The target is a YhcH/YjgK/YiaL family protein from Alistipes.

Target sequence: MRFVLLLLLSLTIYSCNNNNISAAYWSEDKLNDWYTKSDWQHKFKAIPSSVTDKREFAIQVQKNPKSWQQALDFLCNNNLRTLAEGTYKITCDGNTFAIVSNYETKDSACFEAHRKYIDLQYVISGREKIKITSLDDVHGIVQPYNDTNDIEFYQTASSWQEIYTDSTQLVFLFPNQVHLPGIKVKDGEYVKKVVIKIPYIQ

Starting nanobody (VHH), numbered sequentially along the chain: EVQLVESGGGLVQTGGSLRLSCTASGSISSFFFMGWYRQVPGTQYELVAGISSDGDTTYEDSVKGRFTISRDNAKNTLYLQMNSLKPEDTGMYYCAGVKFGKTHFSWGQGTQVTVSS

Predicted starting complex, target first:
């Protein structure tokens, strides 16, 4: 048996063990225990919303732990209320970044989906509603997927969840969660929001 | 925030035409998507026509063949040519778009289109 073959067998065994401990294979009890104890439940003043896909969250944190930690650090280590509108690098390579914006909430816009990035949305001040649905429930492509902006727009959806968001919640939206943010609760209200873009690792 | 200002609305008879214009306080080339939205009071905004920065267009089925969206980056203006107008086209028309690097829509104040029978 050559040394190279023994090395390949060693790598194969390592890969199998990593698959067995992947969050993709966790029981519901293990997943819930991990989720309840996560830094996102304890370190930052806002908690993950009720629409969080816990399994995708666990899988993606396992695949890219540094970017997720740096995203949490960005939220914890900045005075978000005074942070100027703009785009902020979070990782040195710029693949994780934040967009800070102010806008008036409206009745409607387009349902949108992303493919390259996960959205972490945090309302710094104000409030908005978000509709969340699946790719199976959307109808009518308004804007085909644009690679540069990582976005596709849809005309309508047949069903959705609607949640209220403010500074008490973090909203994580994975590529499988089509969403319509920025919906007004009351006419004439403004939102200051940060959206952190975290690479989605296939 | 960039301001979008619509003009060209008005009263027109069935079968008539209108051309809506939308000018931006900044460059419209900074928008990767722009569109015209229509609202009948008490309803949700409906996308009537959209145009990407690459020039790809999308139309609501009920306006296909009658409406044409275009943008002129040199004049900093988005247009909606509305032909063969019907009473069902009556509504408040808004210019809106999403800029590169932003995650929310910018909206104009609207222009009224009224089509009499």
């Amino acid at each position: 048996m050559r040394f190279v073959l023994l090395l390949l067998l060693s790598l194969t065994i390592y890969s199998c063990n990593n698959n067995n401990i992947s969050a993709a294979y966790w029981s519901e009890d293990k997943l819930n225990d991990w989720y309840t104890k996560s830094d996102w439940q304890h370190k930052f003043k806002a908690i993950p919303s009720s629409v969080t896909d816990k399994r995708e969250f666990a899988i993606q944190v396992q695949k890219n732990p540094k970017s997720w930690q740096q995203a949490l650090d960005f939220l914890c280590n900045n005075n978000l209320r005074t942070l100027a509108e703009g785009t902020y690098k979070i990782t040195c390579d710029g693949n994780t970044f934040a967009i800070v914006s102010n806008y008036e909430t409206k009745d409607s816009a387009c349902f949108e989906a992303h493919r390259k990035y996960i959205d972490l949305q945090y309302v710094i001040s104000g409030r908005e509603k978000i509709k969340i649905t699946s790719l199976d429930d959307v109808h009518g492509i308004v804007q085909p997927y644009n690679d540069t902006n990582d976005i596709e727009f849809y005309q309508t959806a047949s069903s959705w969840q609607e949640i209220y968001t403010d500074s008490t919640q973090l909203v994580f939206l994975f590529p499988n969660q089509v969403h319509l943010p920025g919906i007004k609760v009351k006419d004439g209200e403004y939102v200051k929001k940060v959206v952190i873009k975290i690479p989605y690792i296939q | 925030e960039v301001q979008l200002v619509e003009s060209g609305g008005g009263l027109v008879q069935t079968g008539g035409s209108l051309r809506l214009s939308c000018t931006a306080s900044g460059s419209i080339s900074s928008f990767f998507f722009m569109g015209w939205y229509r609202q009948v009071p008490g309803t949700q905004y409906e996308l009537v026509a959209g145009i990407s920065s690459d020039g790809d267009t999308t139309y609501e089925d009920s306006v296909k063949g009658r409406f044409t969206i275009s943008r002129d980056n040199a004049k900093n203006t988005l247009y909606l040519q509305m032909n063969s107008l019907k009473p069902e086209d009556t509504g408040m028309y808004y210019c809106a778009g999403v800029k590169f690097g932003k995650t929310h829509f910018s909206w104009g104040q609207g222009t009224q289109v009224t089509v009499s029978s």

All structures and effects are computed rather than measured, by comparing one predicted interface with another.

The first mutant changes the binder's phenylalanine 32 to aspartate in CDR1 and threonine 58 to proline in CDR2. It scores below the starting design in the prediction. Neither sequence settles into a reliable position on the target, so there are no contacts to compare. Trading an aromatic ring for a charge could be costly, as could constraining the backbone with proline, but the two effects cannot be separated.

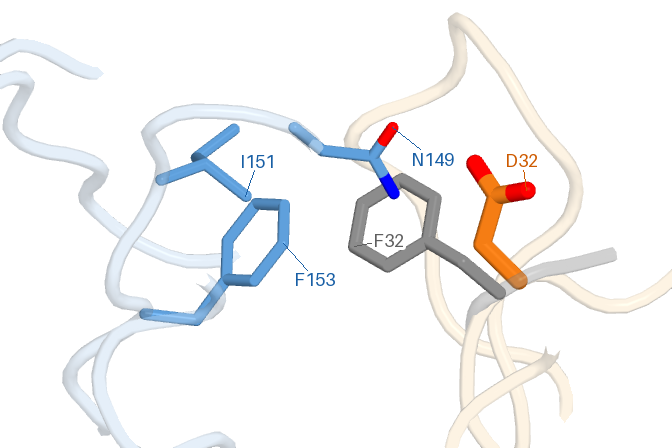
Phenylalanine 32 to aspartate near target Asn149, Ile151 and Phe153, with the old side chain in gray, the new one in orange and target residues in blue. Each close-up shows one of several predicted models, with close polar atoms joined by dashes; the text counts only contacts that most of the models share.

Threonine 58 to leucine, made alone on the starting design, underperforms in silico. A small hydroxyl-bearing side chain in CDR2 becomes a longer, purely hydrophobic one. The binding mode is uncertain before and after, so contacts offer no explanation.

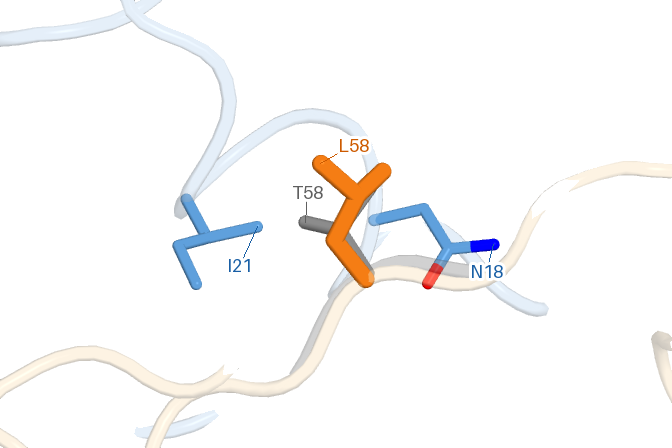
Threonine 58 to leucine with target Asn18 and Ile21, the old binder laid onto the new pose.

With phenylalanine 100 to tryptophan in CDR3, predicted affinity is higher. The complex now takes a definite shape, with Trp100 resting against the target's Asn146 and Thr148. The broader indole ring, which has a polar NH, may suit this polar patch better than a phenyl ring does. This mutant becomes the best design so far.

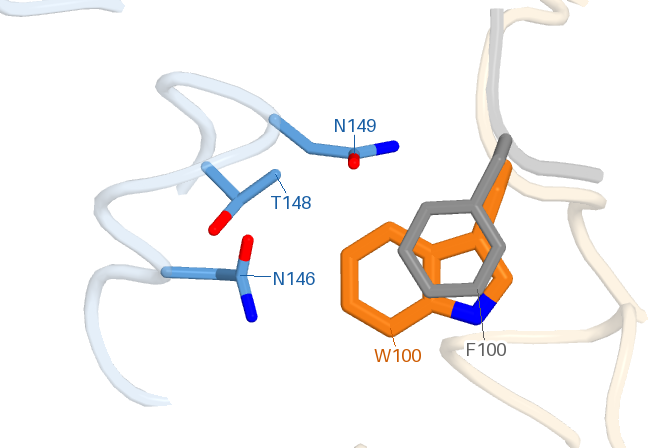
Phenylalanine 100 to tryptophan beside target Asn146, Thr148 and Asn149.

Phenylalanine 105 to valine, also in CDR3, is predicted to bind far worse than the best design so far. The binder's Phe105 lies against the target's Ala109, Cys110 and Phe153, a hydrophobic cluster, and with valine the nanobody has no dependable placement. Valine is hydrophobic too, but probably too short to cover what the ring covers.

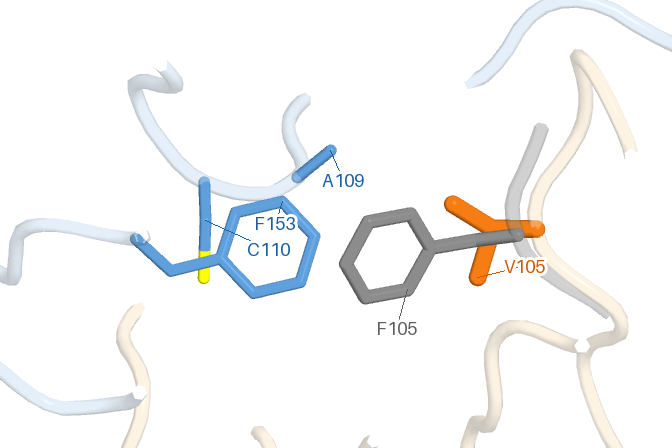
Phenylalanine 105 to valine with target Ala109, Cys110 and Phe153, the mutant laid onto the earlier design's pose.

Two CDR2 mutations come together next, serine 53 to isoleucine and aspartate 56 to glutamate, and the prediction is about level with the best design so far. The binder's Ser53 hydrogen-bonds to target Gln143 and Asn146 and also makes a backbone hydrogen bond with Gln143. Isoleucine, lacking a hydroxyl, keeps only the backbone bond. Residue 56 grazes target Pro144 in either form. Elsewhere, the binder's Trp107 gains contact with target Ser108, while its Trp100 loses contact with Asn146. Gains and losses may cancel, and neither mutation is kept from this mutant.

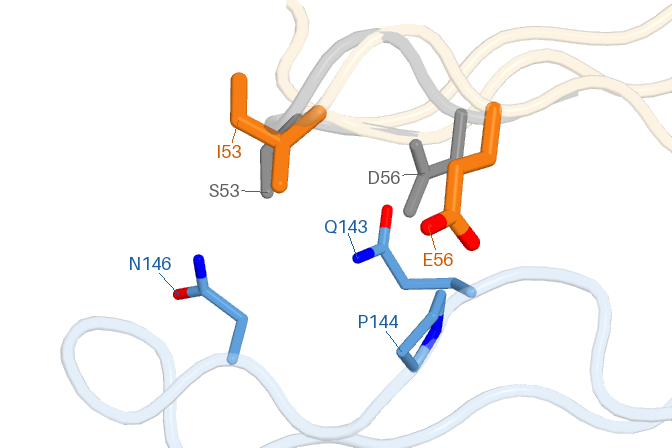
Serine 53 to isoleucine and aspartate 56 to glutamate near target Gln143, Pro144 and Asn146.

Serine 53 to proline comes out far behind in the prediction. The hydrogen bonds to target Gln143 and Asn146 give way to an unresolved binding mode. Isoleucine also removes the hydroxyl without such a drop, so the likelier problem is the backbone: proline has no amide hydrogen to donate and restricts the shape of the loop.

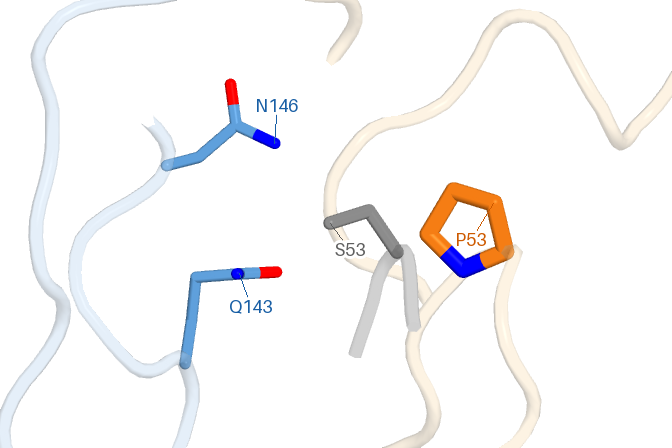
Serine 53 to proline with target Gln143 and Asn146, the mutant laid onto the earlier design's pose.

Combining threonine 58 to serine with tryptophan 100 to phenylalanine gives lower predicted affinity than the best design so far. The binder's Thr58 had been touching target Val142, and Trp100 had been against Asn146 and Thr148, but the mutant cannot be placed reliably. Restoring Phe100 undoes the earlier gain and could account for the result alone, so the cost of losing threonine's methyl group is unknown.

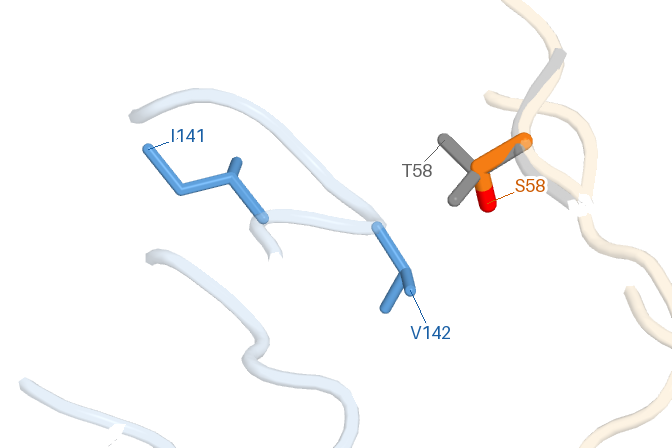
Threonine 58 to serine with target Ile141 and Val142, the mutant laid onto the earlier design's pose.

Serine 52 to tyrosine underperforms by a wide margin in silico. The small CDR2 serine sits directly against target Gln143, and with tyrosine there is no longer a clear docking arrangement. The loop seems to approach the target too closely here to make room for a ring.

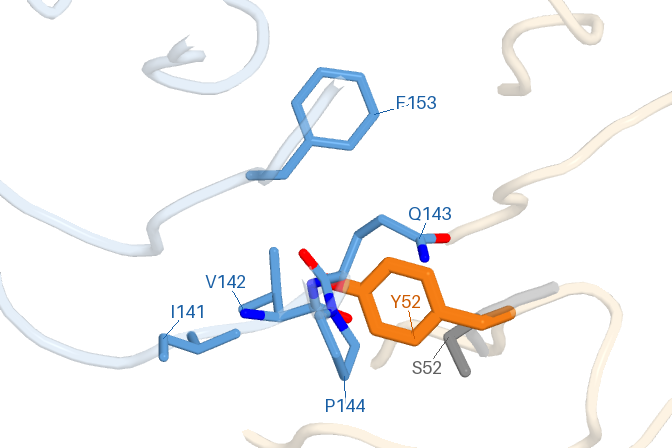
Serine 52 to tyrosine with target Ile141, Val142, Gln143, Pro144 and Phe153, the mutant laid onto the earlier design's pose.

Aspartate 56 to glutamate, this time by itself, comes out ahead in the prediction. Both side chains are acidic and only brush target Pro144, so the contacts do not explain the gain. The result does suggest that Ile53 offset a benefit from Glu56 when the two were paired. Glu56 joins Trp100 in the best design so far.

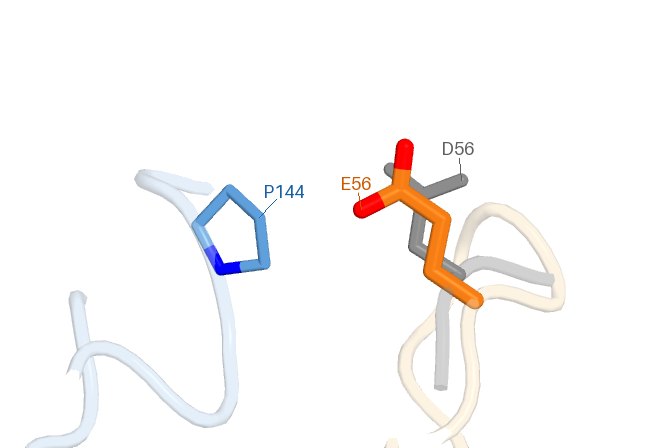
Aspartate 56 to glutamate beside target Pro144.

For glycine 101 to asparagine in CDR3, predicted affinity is much lower. The binder's Gly101 makes a backbone hydrogen bond to target Asn149, whereas the mutant has no trustworthy pose. Glycine fits tight spaces and adopts backbone angles that other residues find difficult, and either property may be needed here.

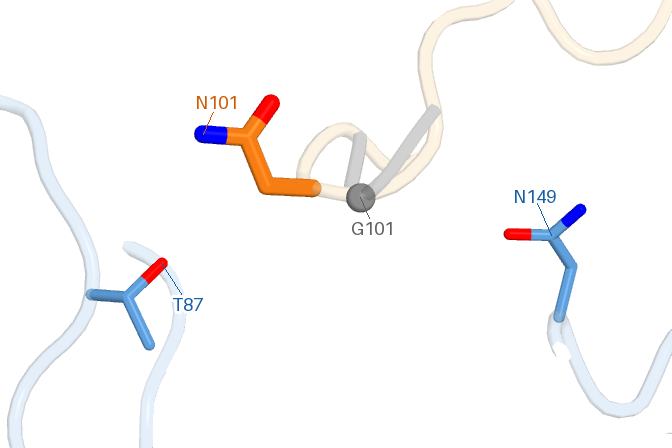
Glycine 101 to asparagine with target Thr87 and Asn149.

A mutant carrying tyrosine 59 to tryptophan and glycine 101 to tyrosine scores far below the best design so far in the prediction. The binder's Tyr59, in CDR2, has only a glancing contact with target Gln155, while Gly101 supplies the backbone bond to Asn149. After the mutations the binding mode is undefined. Losing the glycine may be enough to cause this, which leaves Trp59 unjudged.

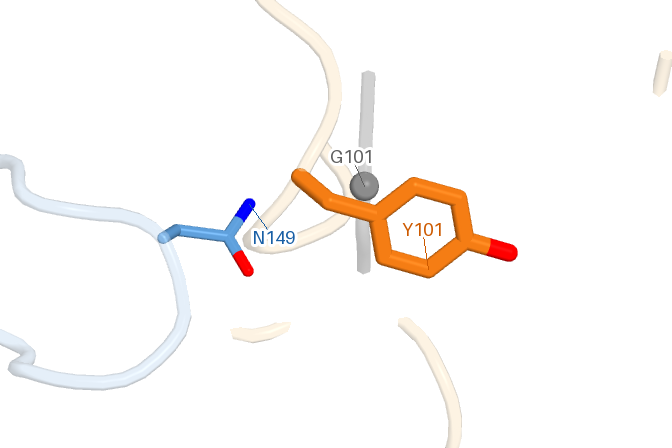
Glycine 101 to tyrosine with target Asn149, the mutant laid onto the earlier design's pose.

Threonine 103 to valine in CDR3 is predicted to bind much worse. The binder's Thr103 lies just within reach of target Ile99, Val195 and Lys197, and the valine mutant fails to dock convincingly. The two side chains are nearly the same shape, so the hydroxyl may matter, perhaps for the loop's conformation, although these faint contacts do not explain so large a loss.

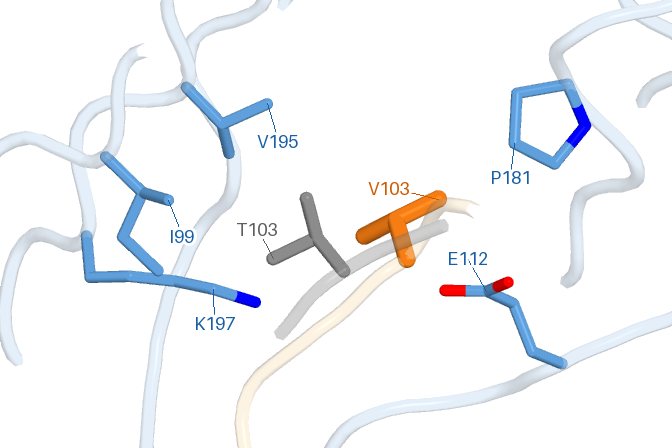
Threonine 103 to valine with target Ile99, Glu112, Pro181, Val195 and Lys197, the mutant laid onto the earlier design's pose.

Phenylalanine 32 to tyrosine together with glycine 101 to valine falls far behind in the prediction. In the best design so far, the binder's Phe32 nestles among target Gln143, Asn149, Ile151 and Phe153, and Gly101 bonds to Asn149. The mutant's position is too uncertain to assign contacts. An added hydroxyl could crowd the Phe32 site, but the result also fits the other replacements of Gly101, so tyrosine cannot be singled out.

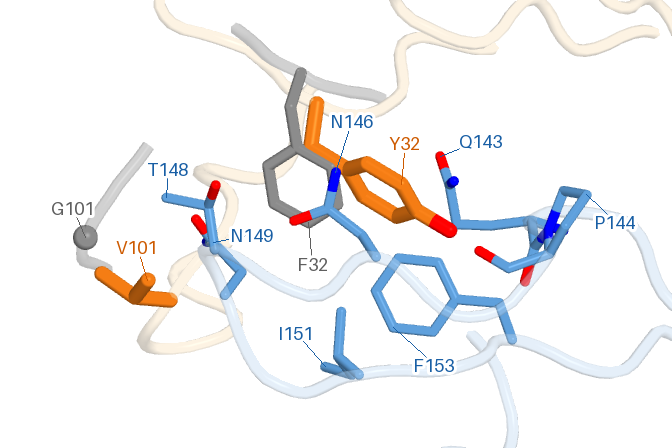
Phenylalanine 32 to tyrosine and glycine 101 to valine with target Gln143, Pro144, Asn146, Thr148, Asn149, Ile151 and Phe153, the mutant laid onto the earlier design's pose.

Valine 98 to arginine and tryptophan 100 to serine, both in CDR3, strongly outperform the best design so far in silico. The binder's Val98 touches target Phe153, and arginine preserves that contact while reaching a salt bridge with target Glu112. Its long aliphatic stem and charged tip suit a site where an aromatic ring and an acid lie close together. Ser100 gives up tryptophan's contacts with Asn146 and Thr148 and hydrogen-bonds to Asn149, while the binder's Gly101 loses its backbone bond to that residue. The binder's Thr103 also settles more firmly against target Ile99 and Val195.

The salt bridge is a plausible source of the gain, but neither mutation is tested alone. Both are carried forward, with Glu56, in the new best design so far.

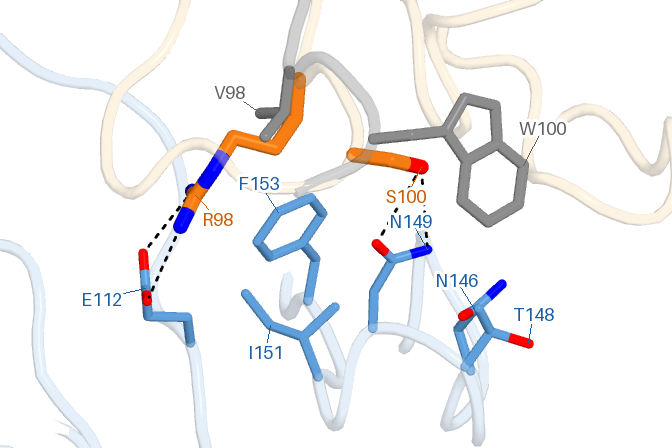
Valine 98 to arginine and tryptophan 100 to serine with target Glu112, Asn146, Thr148, Asn149, Ile151 and Phe153.

On this background, phenylalanine 105 to valine gives much lower predicted affinity. The complex stays defined this time, showing what is lost: where phenylalanine covers target Ala109, Cys110 and Phe153, valine only skims Ala109. The binder's framework Tyr37 picks up contact with Cys110 but loses its hydrogen bond to the Ala109 backbone. In CDR2, Ser52 loses contact with target Gln143 and Ser53 loses its backbone bond to it. The ring therefore appears to seat the nanobody as a whole, as well as filling its own site.

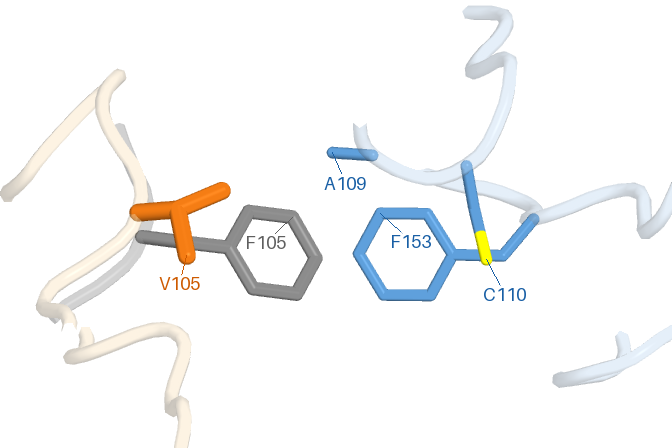
Phenylalanine 105 to valine beside target Ala109, Cys110 and Phe153.

Phenylalanine 32 to tryptophan scores far below the best design so far in the prediction. Tryptophan retains the contacts with target Gln143, Asn149, Ile151 and Phe153 and adds Asn146, so no missing contact accounts for the drop. The larger ring may fit this space less comfortably, and touching more of the target does not guarantee a better interface.

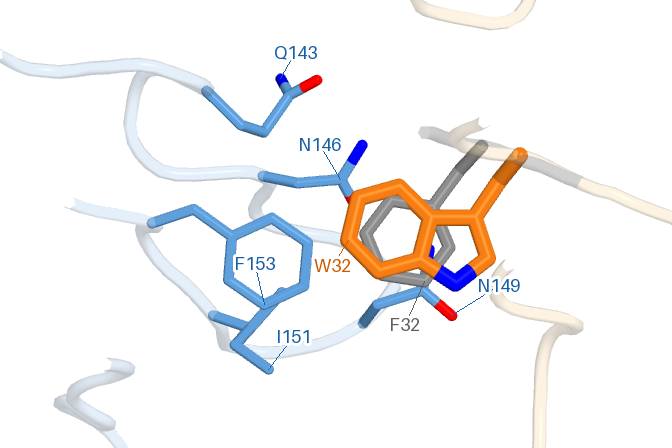
Phenylalanine 32 to tryptophan among target Gln143, Asn146, Asn149, Ile151 and Phe153.

Phenylalanine 33 to tyrosine in CDR1 leaves predicted affinity essentially unchanged. Either ring lies against target Cys110, Val142, Gln143 and Phe153, so the site seems to tolerate the hydroxyl. Some of the binder's framework contacts disappear without a clear penalty: the hydrogen bond from Tyr37 to the target's Ala109 backbone, the contact of Tyr45 with target Lys106, and the backbone bond from Leu47 to target Gln155. Phe33 is retained.

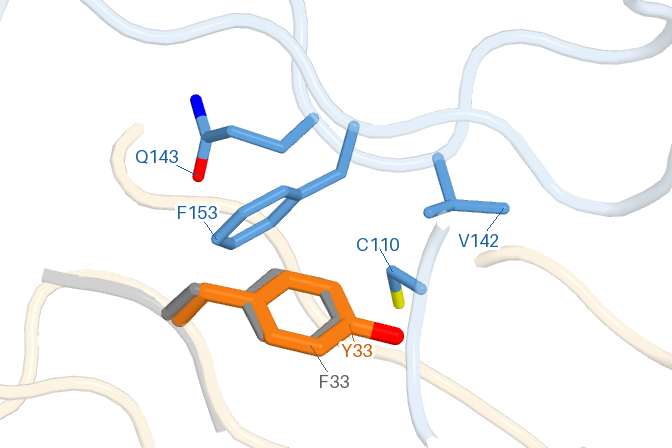
Phenylalanine 33 to tyrosine among target Cys110, Val142, Gln143 and Phe153.

With phenylalanine 33 to histidine, the nanobody is predicted to bind far worse than the best design so far. Histidine still meets target Gln143 and Phe153 but no longer reaches Cys110 or Val142. The binder's Ser53 loses its hydrogen bonds to Gln143, and Tyr37 loses its bond to the Ala109 backbone. Since tyrosine is tolerated, the likely trouble is that histidine's smaller, more polar ring covers this hydrophobic surface poorly.

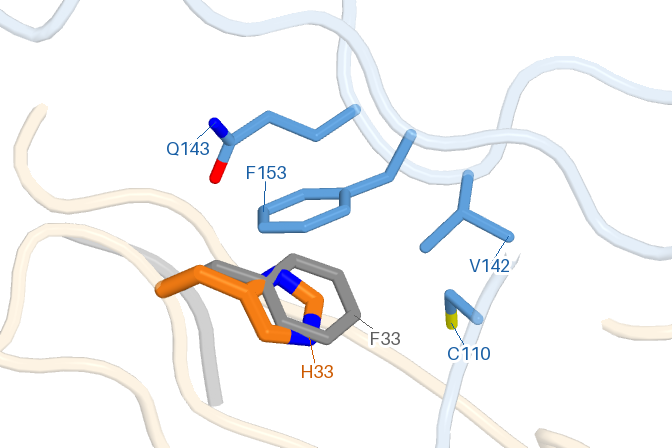
Phenylalanine 33 to histidine with target Cys110, Val142, Gln143 and Phe153.

The best design overall carries aspartate 56 to glutamate, valine 98 to arginine and phenylalanine 100 to serine. It comes out far ahead of the starting nanobody in the prediction, and its interface is modelled with confidence.

Final sequence: EVQLVESGGGLVQTGGSLRLSCTASGSISSFFFMGWYRQVPGTQYELVAGISSDGETTYEDSVKGRFTISRDNAKNTLYLQMNSLKPEDTGMYYCAGRKSGKTHFSWGQGTQVTVSS

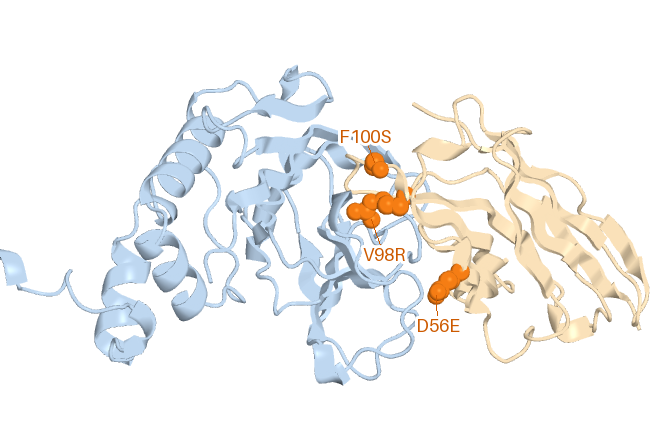
The whole final complex, with the target in pale blue, the binder in pale orange and the side chains that differ from the start as orange spheres.

The predictions favor a binder that surrounds the target's Phe153 with aromatic rings of the right size. That means phenylalanine at binder position 32, reaching toward Ile151, phenylalanine or tyrosine at 33, over Cys110 and Val142, and phenylalanine at 105, over Ala109 and Cys110. Beside this core, they favor Arg98 and Ser100 as a pair, with the arginine bridging to target Glu112 and the serine bonding to target Asn149. CDR3 also does best with Gly101 and with Thr103 against target Ile99 and Val195.

In CDR2, the predictions favor small serines at 52 and 53 next to target Gln143, and glutamate at 56 for reasons the contacts leave open. Thr58 rests on target Val142, and none of the mutants that replace it improves. The binder's framework residues Tyr37, Gln39, Tyr45, Leu47 and Trp107 extend the modelled interface to target Lys106, Asp107, Ala109, Val142 and Gln155, though none is tested by mutation.

The changes to avoid, according to the predictions, are enlarging Phe32 to tryptophan, shrinking Phe33 to histidine or Phe105 to valine, and putting a bulky ring at 52 or proline at 53. Adding a side chain at 101 and replacing Thr103 with valine are also disfavored, although both were tried only before Arg98 and Ser100 were in place.